# Side-chain edits in a minibinder against a rhodanese-like protein

The target was a rhodanese-like domain-containing protein from Actinomycetes, possibly one domain of the full protein: MSADDGSAISRLLAENRSSLRRVRPEELETARAAGALVVDIRPLEQRQRDGELPGAVVVDRNVLEWRLDPTSPHRLAIADDPERRVVLVCNEGYSSSLAARTLQLLGLVNATDLCGGFVAWRSTVGGCAAPPHQRGGRTGARSGVGSGRGRS

The starting design was a 94-residue minibinder: SHMTEAEFDRILSRIERRTPENPATSDEKWDLFMAAVRLLNALRAGAISREAAGRIIDRLERLFNSPAVPLSAREKREARRQLGLLREALRRAQ

In silico complex, binder last:
């Protein structure tokens, strides 16, 4: 069990993750190339601060379920297959785990999320894509890990 | 954390039994692509022997080129990219 602080939310997170076939940062591009829909659910502020995720479709967390449910009249055009693998990305990989489980309960049986979120991806895979002479966004101002799911 | 040779074998053996008349499922194609990237990570980390990795790479290549595993143009490009990375990593593991 990660984050062994004994809270109910930590136990729920661990339980939800046991139902997910989670994707590691180094696996994300191969997953997308193999047909997964990669969905960045981070709010604009986080994307502006921390960077965009190449190849991802951006969906506001607040409307996520309606945009991805293939039976919803509000669905995205690309959300037309309940069997398609969906990989949700939040900033640090907490709120996305809860959201992915919710999508599974709605019938998106292959919904999952990115381990460690965008931050983990950037620090391993995405950093290799950055120009060598740019700083890399090391600012010190970060949202807390697990301090609240926020909007991710 | 890294997959073992036995775990690779279990995945690939299932897919190797497919035929053009009964081709790989969507889940099996997914498992094939995930196996490729996971093998690359294990090889780069030194978590799998060069000999075992070579055997698995040969199987991956045969499966990615098999008529029992129908691939889109995008999937074919990614398979070629992964195989290239795997062969490079194998050479460096020497």
């Amino acid at each position: 069990m990660s984050a062994d602080d004994g809270s109910a939310i930590s136990r729920l997170l661990a339980e939800n993750r046991s139902s997910l076939r989670r994707v590691r940062p180094e696996e994300l591009e191969t997953a997308r190339a193999a047909g997964a829909l990669v969905v960045d659910i981070r709010p604009l502020e986080q994307r502006q601060r921390d960077g965009e995720l190449p190849g991802a479709v951006v969906v506001d967390r607040n409307v996520l379920e309606w945009r991805l449910d293939p039976t919803s009249p509000h669905r995205l055009a690309i959300a037309d297959d309940p069997e398609r693998r969906v990989v949700l990305v939040c900033n640090e990989g907490y709120s996305s785990s809860l959201a992915a489980r919710t999508l599974q309960l709605l019938g998106l049986v292959n919904a999952t999320d990115l381990c460690g979120g965008f931050v983990a991806w950037r620090s391993t895979v995405g950093g290799c894509a950055a120009p060598p002479h740019q700083r890399g966004g090391r600012t010190g101002a970060r949202s807390g890990v697990g301090s609240g799911r926020g909007r991710s | 954390s890294h997959m073992t040779e036995a775990e690779f074998d279990r995945i690939l053996s299932r897919i190797e039994r497919r035929t053009p008349e009964n081709p790989a499922t969507s889940d099996e194609k997914w498992d094939l692509f995930m196996a490729a990237v996971r093998l690359l990570n294990a090889l780069r980390a030194g978590a799998i022997s060069r000999e075992a990795a070579g055997r698995i790479i040969d199987r991956l290549e045969r499966l990615f080129n098999s008529p029992a595993v129908p691939l889109s143009a995008r999937e074919k490009r990614e398979a070629r990219r992964q195989l290239g990375l795997l062969r490079e990593a194998l050479r460096r593991a020497q």

The site centred on a helical stretch of the target carrying Thr30, Ala31, Ala33 and Ala34, a patch of small side chains bordered by charged ones. Helix 2 of the binder laid Trp30, Phe33, Met34 and Val37 on and beside this patch, while its Asp27, Asp31 and Arg38 formed salt bridges with target Arg85, Arg21 and Glu27, respectively. Binder helix 4 contributed Arg74, Glu75, Glu78 and Gln82.

All structures and outcomes here are computed predictions, and none has been checked by experiment. Each variant was compared with the parent sequence, meaning the best design up to that point.

## 1. Arg74Ala

Arg74Ala, in helix 4, greatly reduced predicted binding. The arginine had rested against target Ala33, and without it the binder could not be placed with confidence. Any relief from repulsion by the nearby target Arg32 apparently counted for less than the loss of the long side chain.

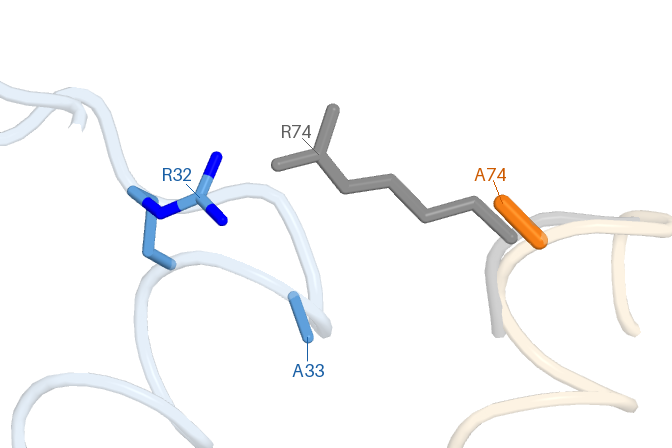
Arg74Ala overlaid on the parent pose near target Arg32 and Ala33, with the old side chain gray, the new one orange and target residues blue. The close-ups each come from a single predicted structure, whose polar contacts are dashed; the text goes by what most predictions agree on, which may be fewer bonds.

## 2. Trp30Glu

With Trp30Glu, in helix 2, predicted binding fell sharply. The indole had lain against target Val23, Ala31, Ala36 and Arg85, whereas the variant had no reliable binding mode. Glutamate could in principle pair with the arginine, but it was probably too small and too polar for this largely nonpolar spot.

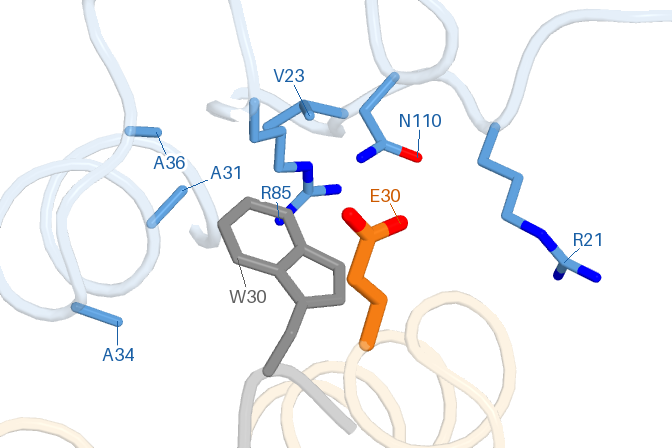
Trp30Glu among target residues including Val23, Ala31, Ala36 and Arg85.

## 3. Val37Asn

Predicted binding was reduced by Val37Asn, further along helix 2. Valine had packed against target Glu27, while asparagine touched target Thr30 and hydrogen bonded to it. Binder Phe33 and Glu78 both lost their contacts with that threonine, including the Glu78 hydrogen bond, so the new interaction seems to have come at the expense of existing ones.

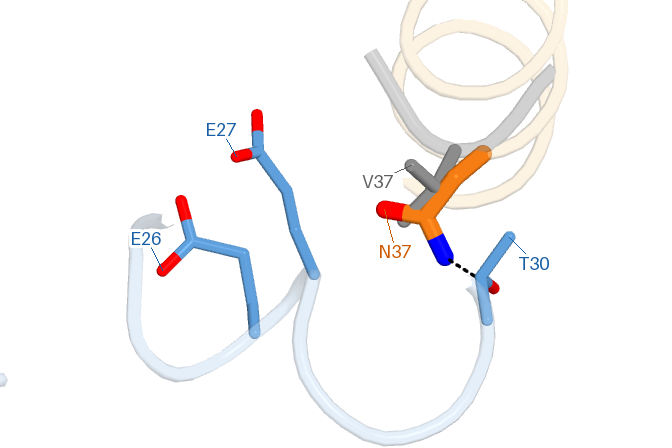
Val37Asn beside target Glu26, Glu27 and Thr30.

## 4. Glu78Trp

Glu78Trp, in helix 4, brought a large reduction in predicted binding. The glutamate had hydrogen bonded to target Thr30 and leaned on both Thr30 and Ala33. No convincing complex emerged with tryptophan, perhaps because its rigid ring was too bulky to fit against the target helix.

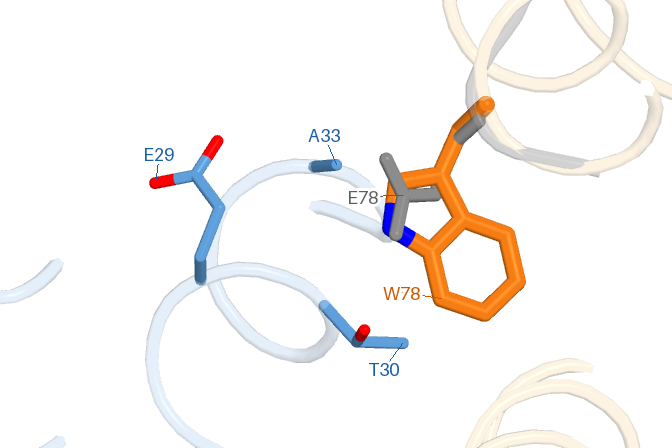
Glu78Trp superimposed on the parent pose, with target Glu29, Thr30 and Ala33.

## 5. Val37Lys

Val37Lys left predicted binding much reduced. Lysine might have paired with target Glu27, the valine's packing partner, but the binder's placement became uncertain instead. Together with the asparagine result, this suggested that a compact nonpolar side chain suited the position better than a polar one.

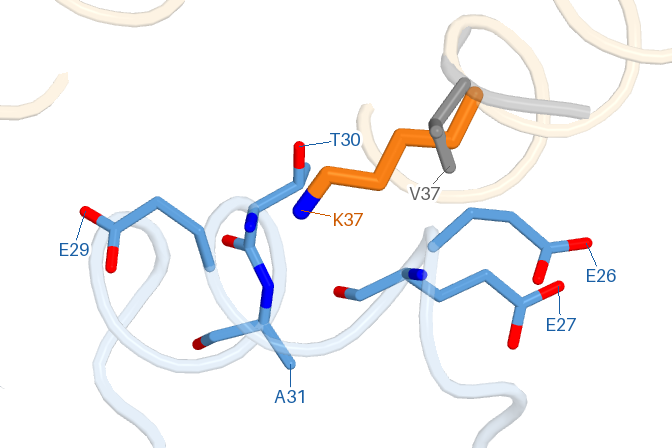
Val37Lys laid onto the parent pose near target Glu26, Glu27, Glu29 and Thr30.

## 6. Glu75Ala

Glu75Ala, in helix 4, improved predicted binding. The glutamate had sat against target Ala34 with no charged partner on the target, and the alanine only grazed target Ala33 and Ala34. The gain may have come from removing a carboxylate that was costly to shield from water beside a methyl group. This variant replaced the starting design as the parent sequence.

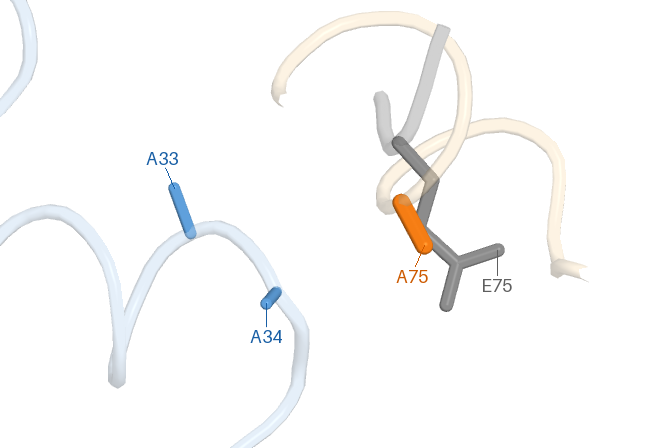
Glu75Ala opposite target Ala33 and Ala34.

## 7. Glu78Thr

Predicted binding improved with Glu78Thr. Threonine gave up the glutamate's hydrogen bond and packing at target Thr30 and Ala33, keeping only light contact with target Ala34 and Gly35, and the binder shifted on the site. Binder Asp27 gained packing and a backbone hydrogen bond with target Arg21, and binder Trp30 exchanged target Val23 for Ala34. Binder Phe33 and Met34 drew away from target Ala34 and Glu27, respectively.

A short side chain here may have let helix 2 settle more favorably, which would also fit the poor result with tryptophan. The parent sequence now carried Glu75Ala/Glu78Thr.

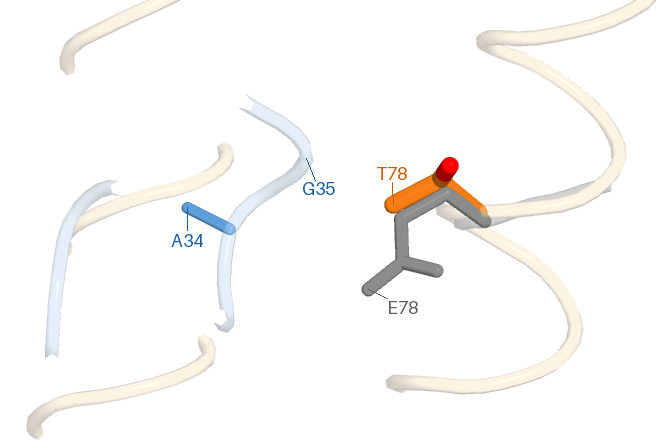
Glu78Thr near target Ala34 and Gly35, with the previous binder overlaid on the new pose.

## 8. Asn41Lys

Asn41Lys, in helix 2, strongly reduced predicted binding. The asparagine had made no consistent contact with the target, yet the lysine variant lacked a well-defined docking position. The contacts do not explain this result.

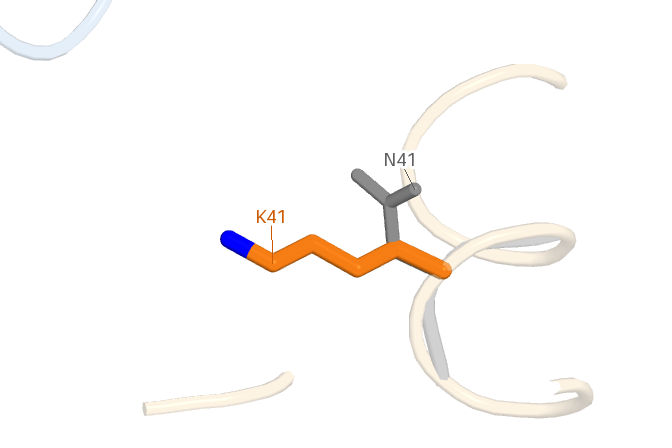
Asn41Lys on the parent pose, with no target residue near enough to be drawn.

## 9. Trp30Tyr

After Trp30Tyr, predicted binding was far below that of the parent sequence. Tyrosine kept contact with target Ala31 and Arg85 but not with Ala34 or Ala36. The binder moved, bringing its Phe33 onto target Thr30 and Ala34 and its Met34 onto target Glu27, while its Asp27 lost the salt bridge, backbone hydrogen bond and packing with target Arg21. The smaller ring apparently could not sustain the arrangement that the indole had supported.

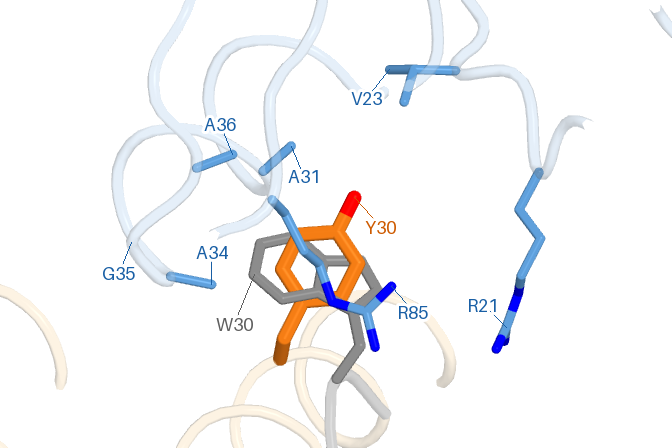
Trp30Tyr with target residues including Arg21, Ala31, Ala34, Ala36 and Arg85.

## 10. Trp30Leu

Trp30Leu reduced predicted binding by a wide margin. Tryptophan had spanned target Ala31, Ala34, Ala36 and Arg85, and leucine gave no dependable complex. Hydrophobicity alone seemed insufficient, probably because a branched side chain lacks the broad, flat face of an indole.

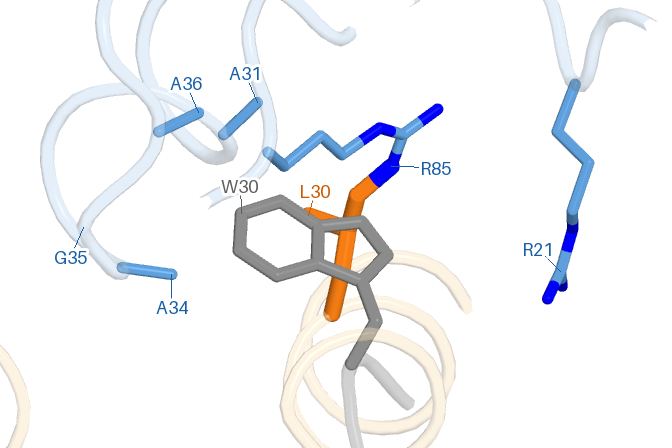
Trp30Leu facing target Ala31, Ala34, Ala36 and Arg85.

## 11. Trp30Phe

A steep drop in predicted binding followed Trp30Phe. Although phenylalanine is flat and aromatic, the binder could no longer be seated with any certainty on the target's alanines and Arg85. Since tyrosine had also fared badly, the position probably depended on the full size and shape of the fused rings.

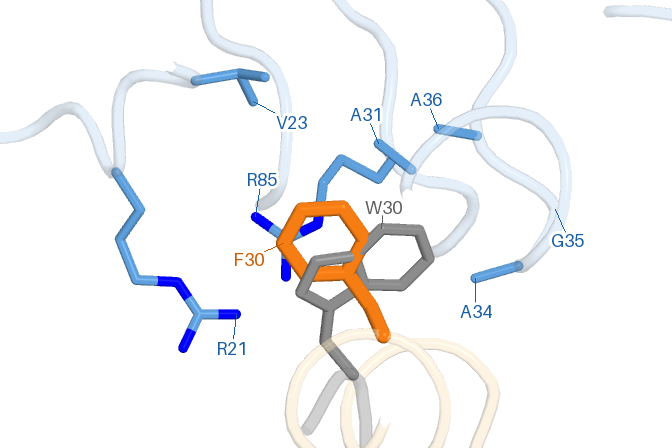
Trp30Phe amid target Val23, Ala31, Ala34, Ala36 and Arg85.

## 12. Ser26Asn

Ser26Asn, in helix 2, greatly reduced predicted binding. Serine had only brushed target Arg85 and Asn110, whereas asparagine packed against Asn110, and binder Arg38 gained a salt bridge to target Glu27. These apparent gains leave the loss unexplained, and they show that added contacts need not mean a better design.

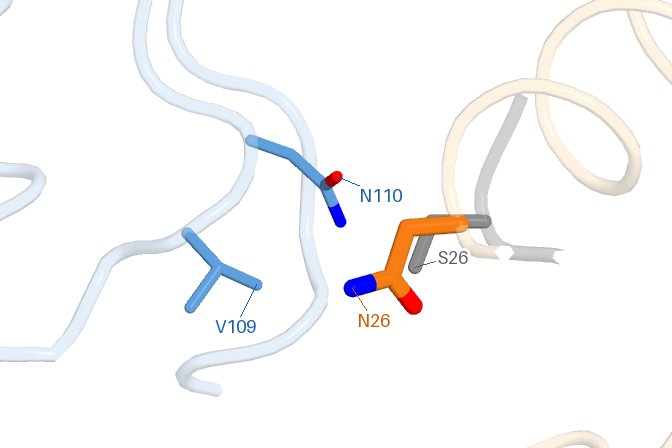
Ser26Asn next to target Val109 and Asn110.

## 13. Asp27Trp

Predicted binding was heavily reduced with Asp27Trp, in helix 2. The aspartate had formed salt bridges with target Arg21 and Arg85, besides its packing and backbone hydrogen bond with Arg21. The variant yielded no trustworthy pose, most likely because a bulky neutral ring could not replace a small acid serving two positive charges.

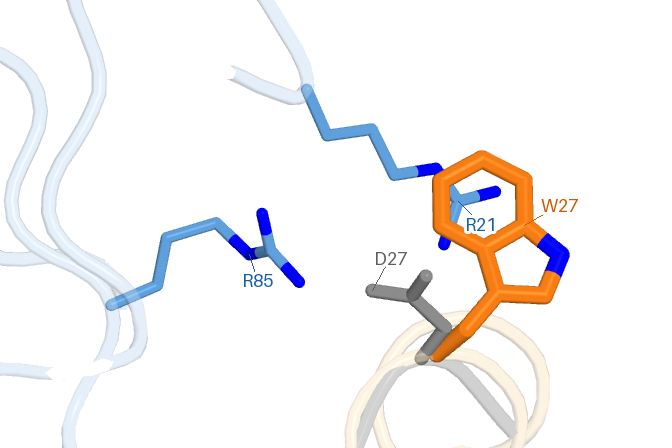
Asp27Trp overlaid on the parent pose, with target Arg21 and Arg85.

## 14. Arg38His

Arg38His, in helix 2, greatly improved predicted binding. Although the arginine had paired with target Glu27 at the start, in the parent sequence it only skimmed target Glu27 and Thr30. Histidine made glancing contact with Thr30, and binder Asp27 lost its packing against target Arg21 while keeping the polar interactions.

Such small changes do not account for so large a gain, though replacing a long, flexible, charged side chain that lacked a firm partner may have helped. The edit joined Glu75Ala/Glu78Thr in the parent sequence.

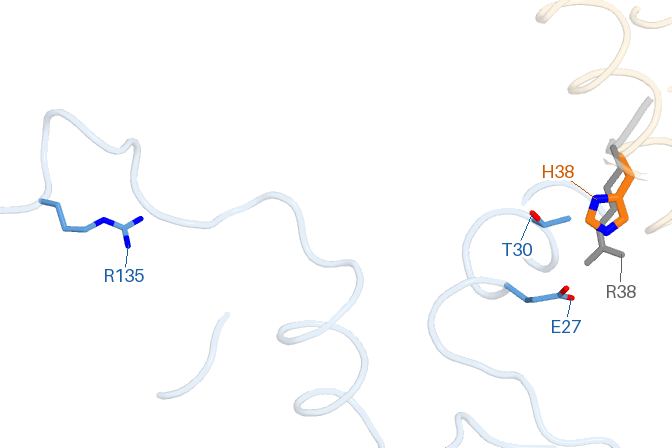
Arg38His with target Glu27, Thr30 and Arg135.

## 15. Met34Ala

With Met34Ala, in helix 2, predicted binding was reduced. Methionine had covered target Thr30, Ala31 and Ala34, but the new methyl group scarcely reached the target's Thr30 and Ala34. Because the target's side chains are so short here, the binder probably had to supply the reach needed for close packing.

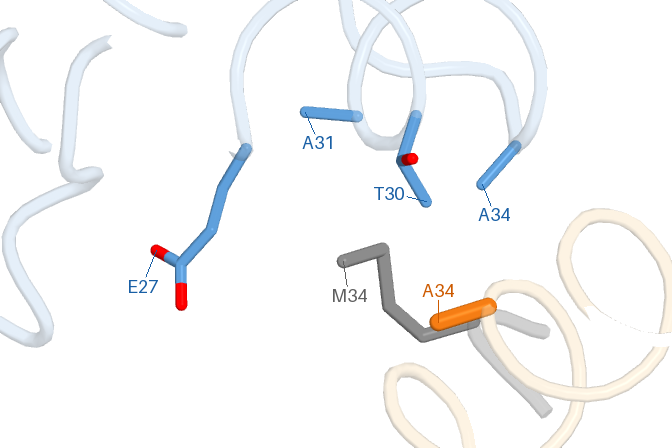
Met34Ala across from target Glu27, Thr30, Ala31 and Ala34.

## 16. Arg74Glu

The charge reversal Arg74Glu sharply reduced predicted binding. In the parent sequence, the arginine by now lay at a target loop, forming a salt bridge with Asp80 and packing against Asp81 and Arg84, despite the latter's like charge. Glutamate lost all of this and made only faint contact with target Ala33. Repulsion from the aspartates is a plausible contributor, although alanine had also done poorly in the starting pose, so the arginine's length may have mattered too.

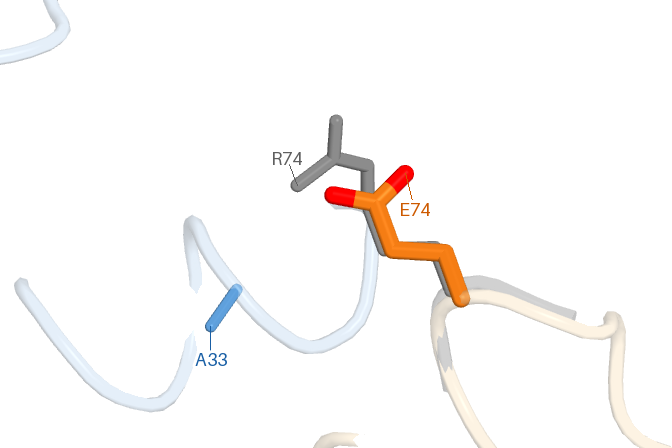
Arg74Glu near target Ala33, with the previous binder superimposed on the new pose.

## The best design and what the target favors

The best design carried Arg38His/Glu75Ala/Glu78Thr. Its predicted binding was greatly improved over the start, and its interface was modelled with confidence.

Its sequence was: SHMTEAEFDRILSRIERRTPENPATSDEKWDLFMAAVHLLNALRAGAISREAAGRIIDRLERLFNSPAVPLSARAKRTARRQLGLLREALRRAQ

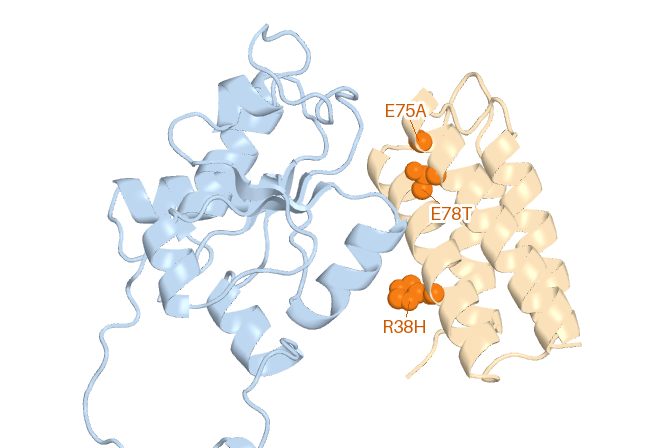
The whole final complex, with the target pale blue, the binder pale orange and the side chains that differ from the start as orange spheres.

The predictions favored a nonpolar face on binder helix 2 against the target's alanine-rich helix. Tryptophan at position 30 covered target Ala31, Ala34, Ala36 and Arg85, and no replacement tried came close. Beside it, the preference was for a long hydrophobic side chain at 34 and a compact one at 37.

Around that core, the models favored complementary charges: binder Asp27 with target Arg21 and Arg85, and binder Arg74 with target Asp80. Binder Asp31 also paired with target Arg21, while binder Ser72 and Gln82 hydrogen bonded to target Asp81 and the Ala33 backbone, respectively, but those positions were never varied. Binder Ser26, which ended up hydrogen bonded to target Asn110, was preferred to asparagine.

Where the final binder touched the target only lightly, the predictions favored shorter side chains over the original charged ones: histidine at 38, alanine at 75 and threonine at 78. They argued against tryptophan at 27 or 78, polar side chains at 37, lysine at 41, and smaller residues in place of the binder's Trp30, Met34 or Arg74.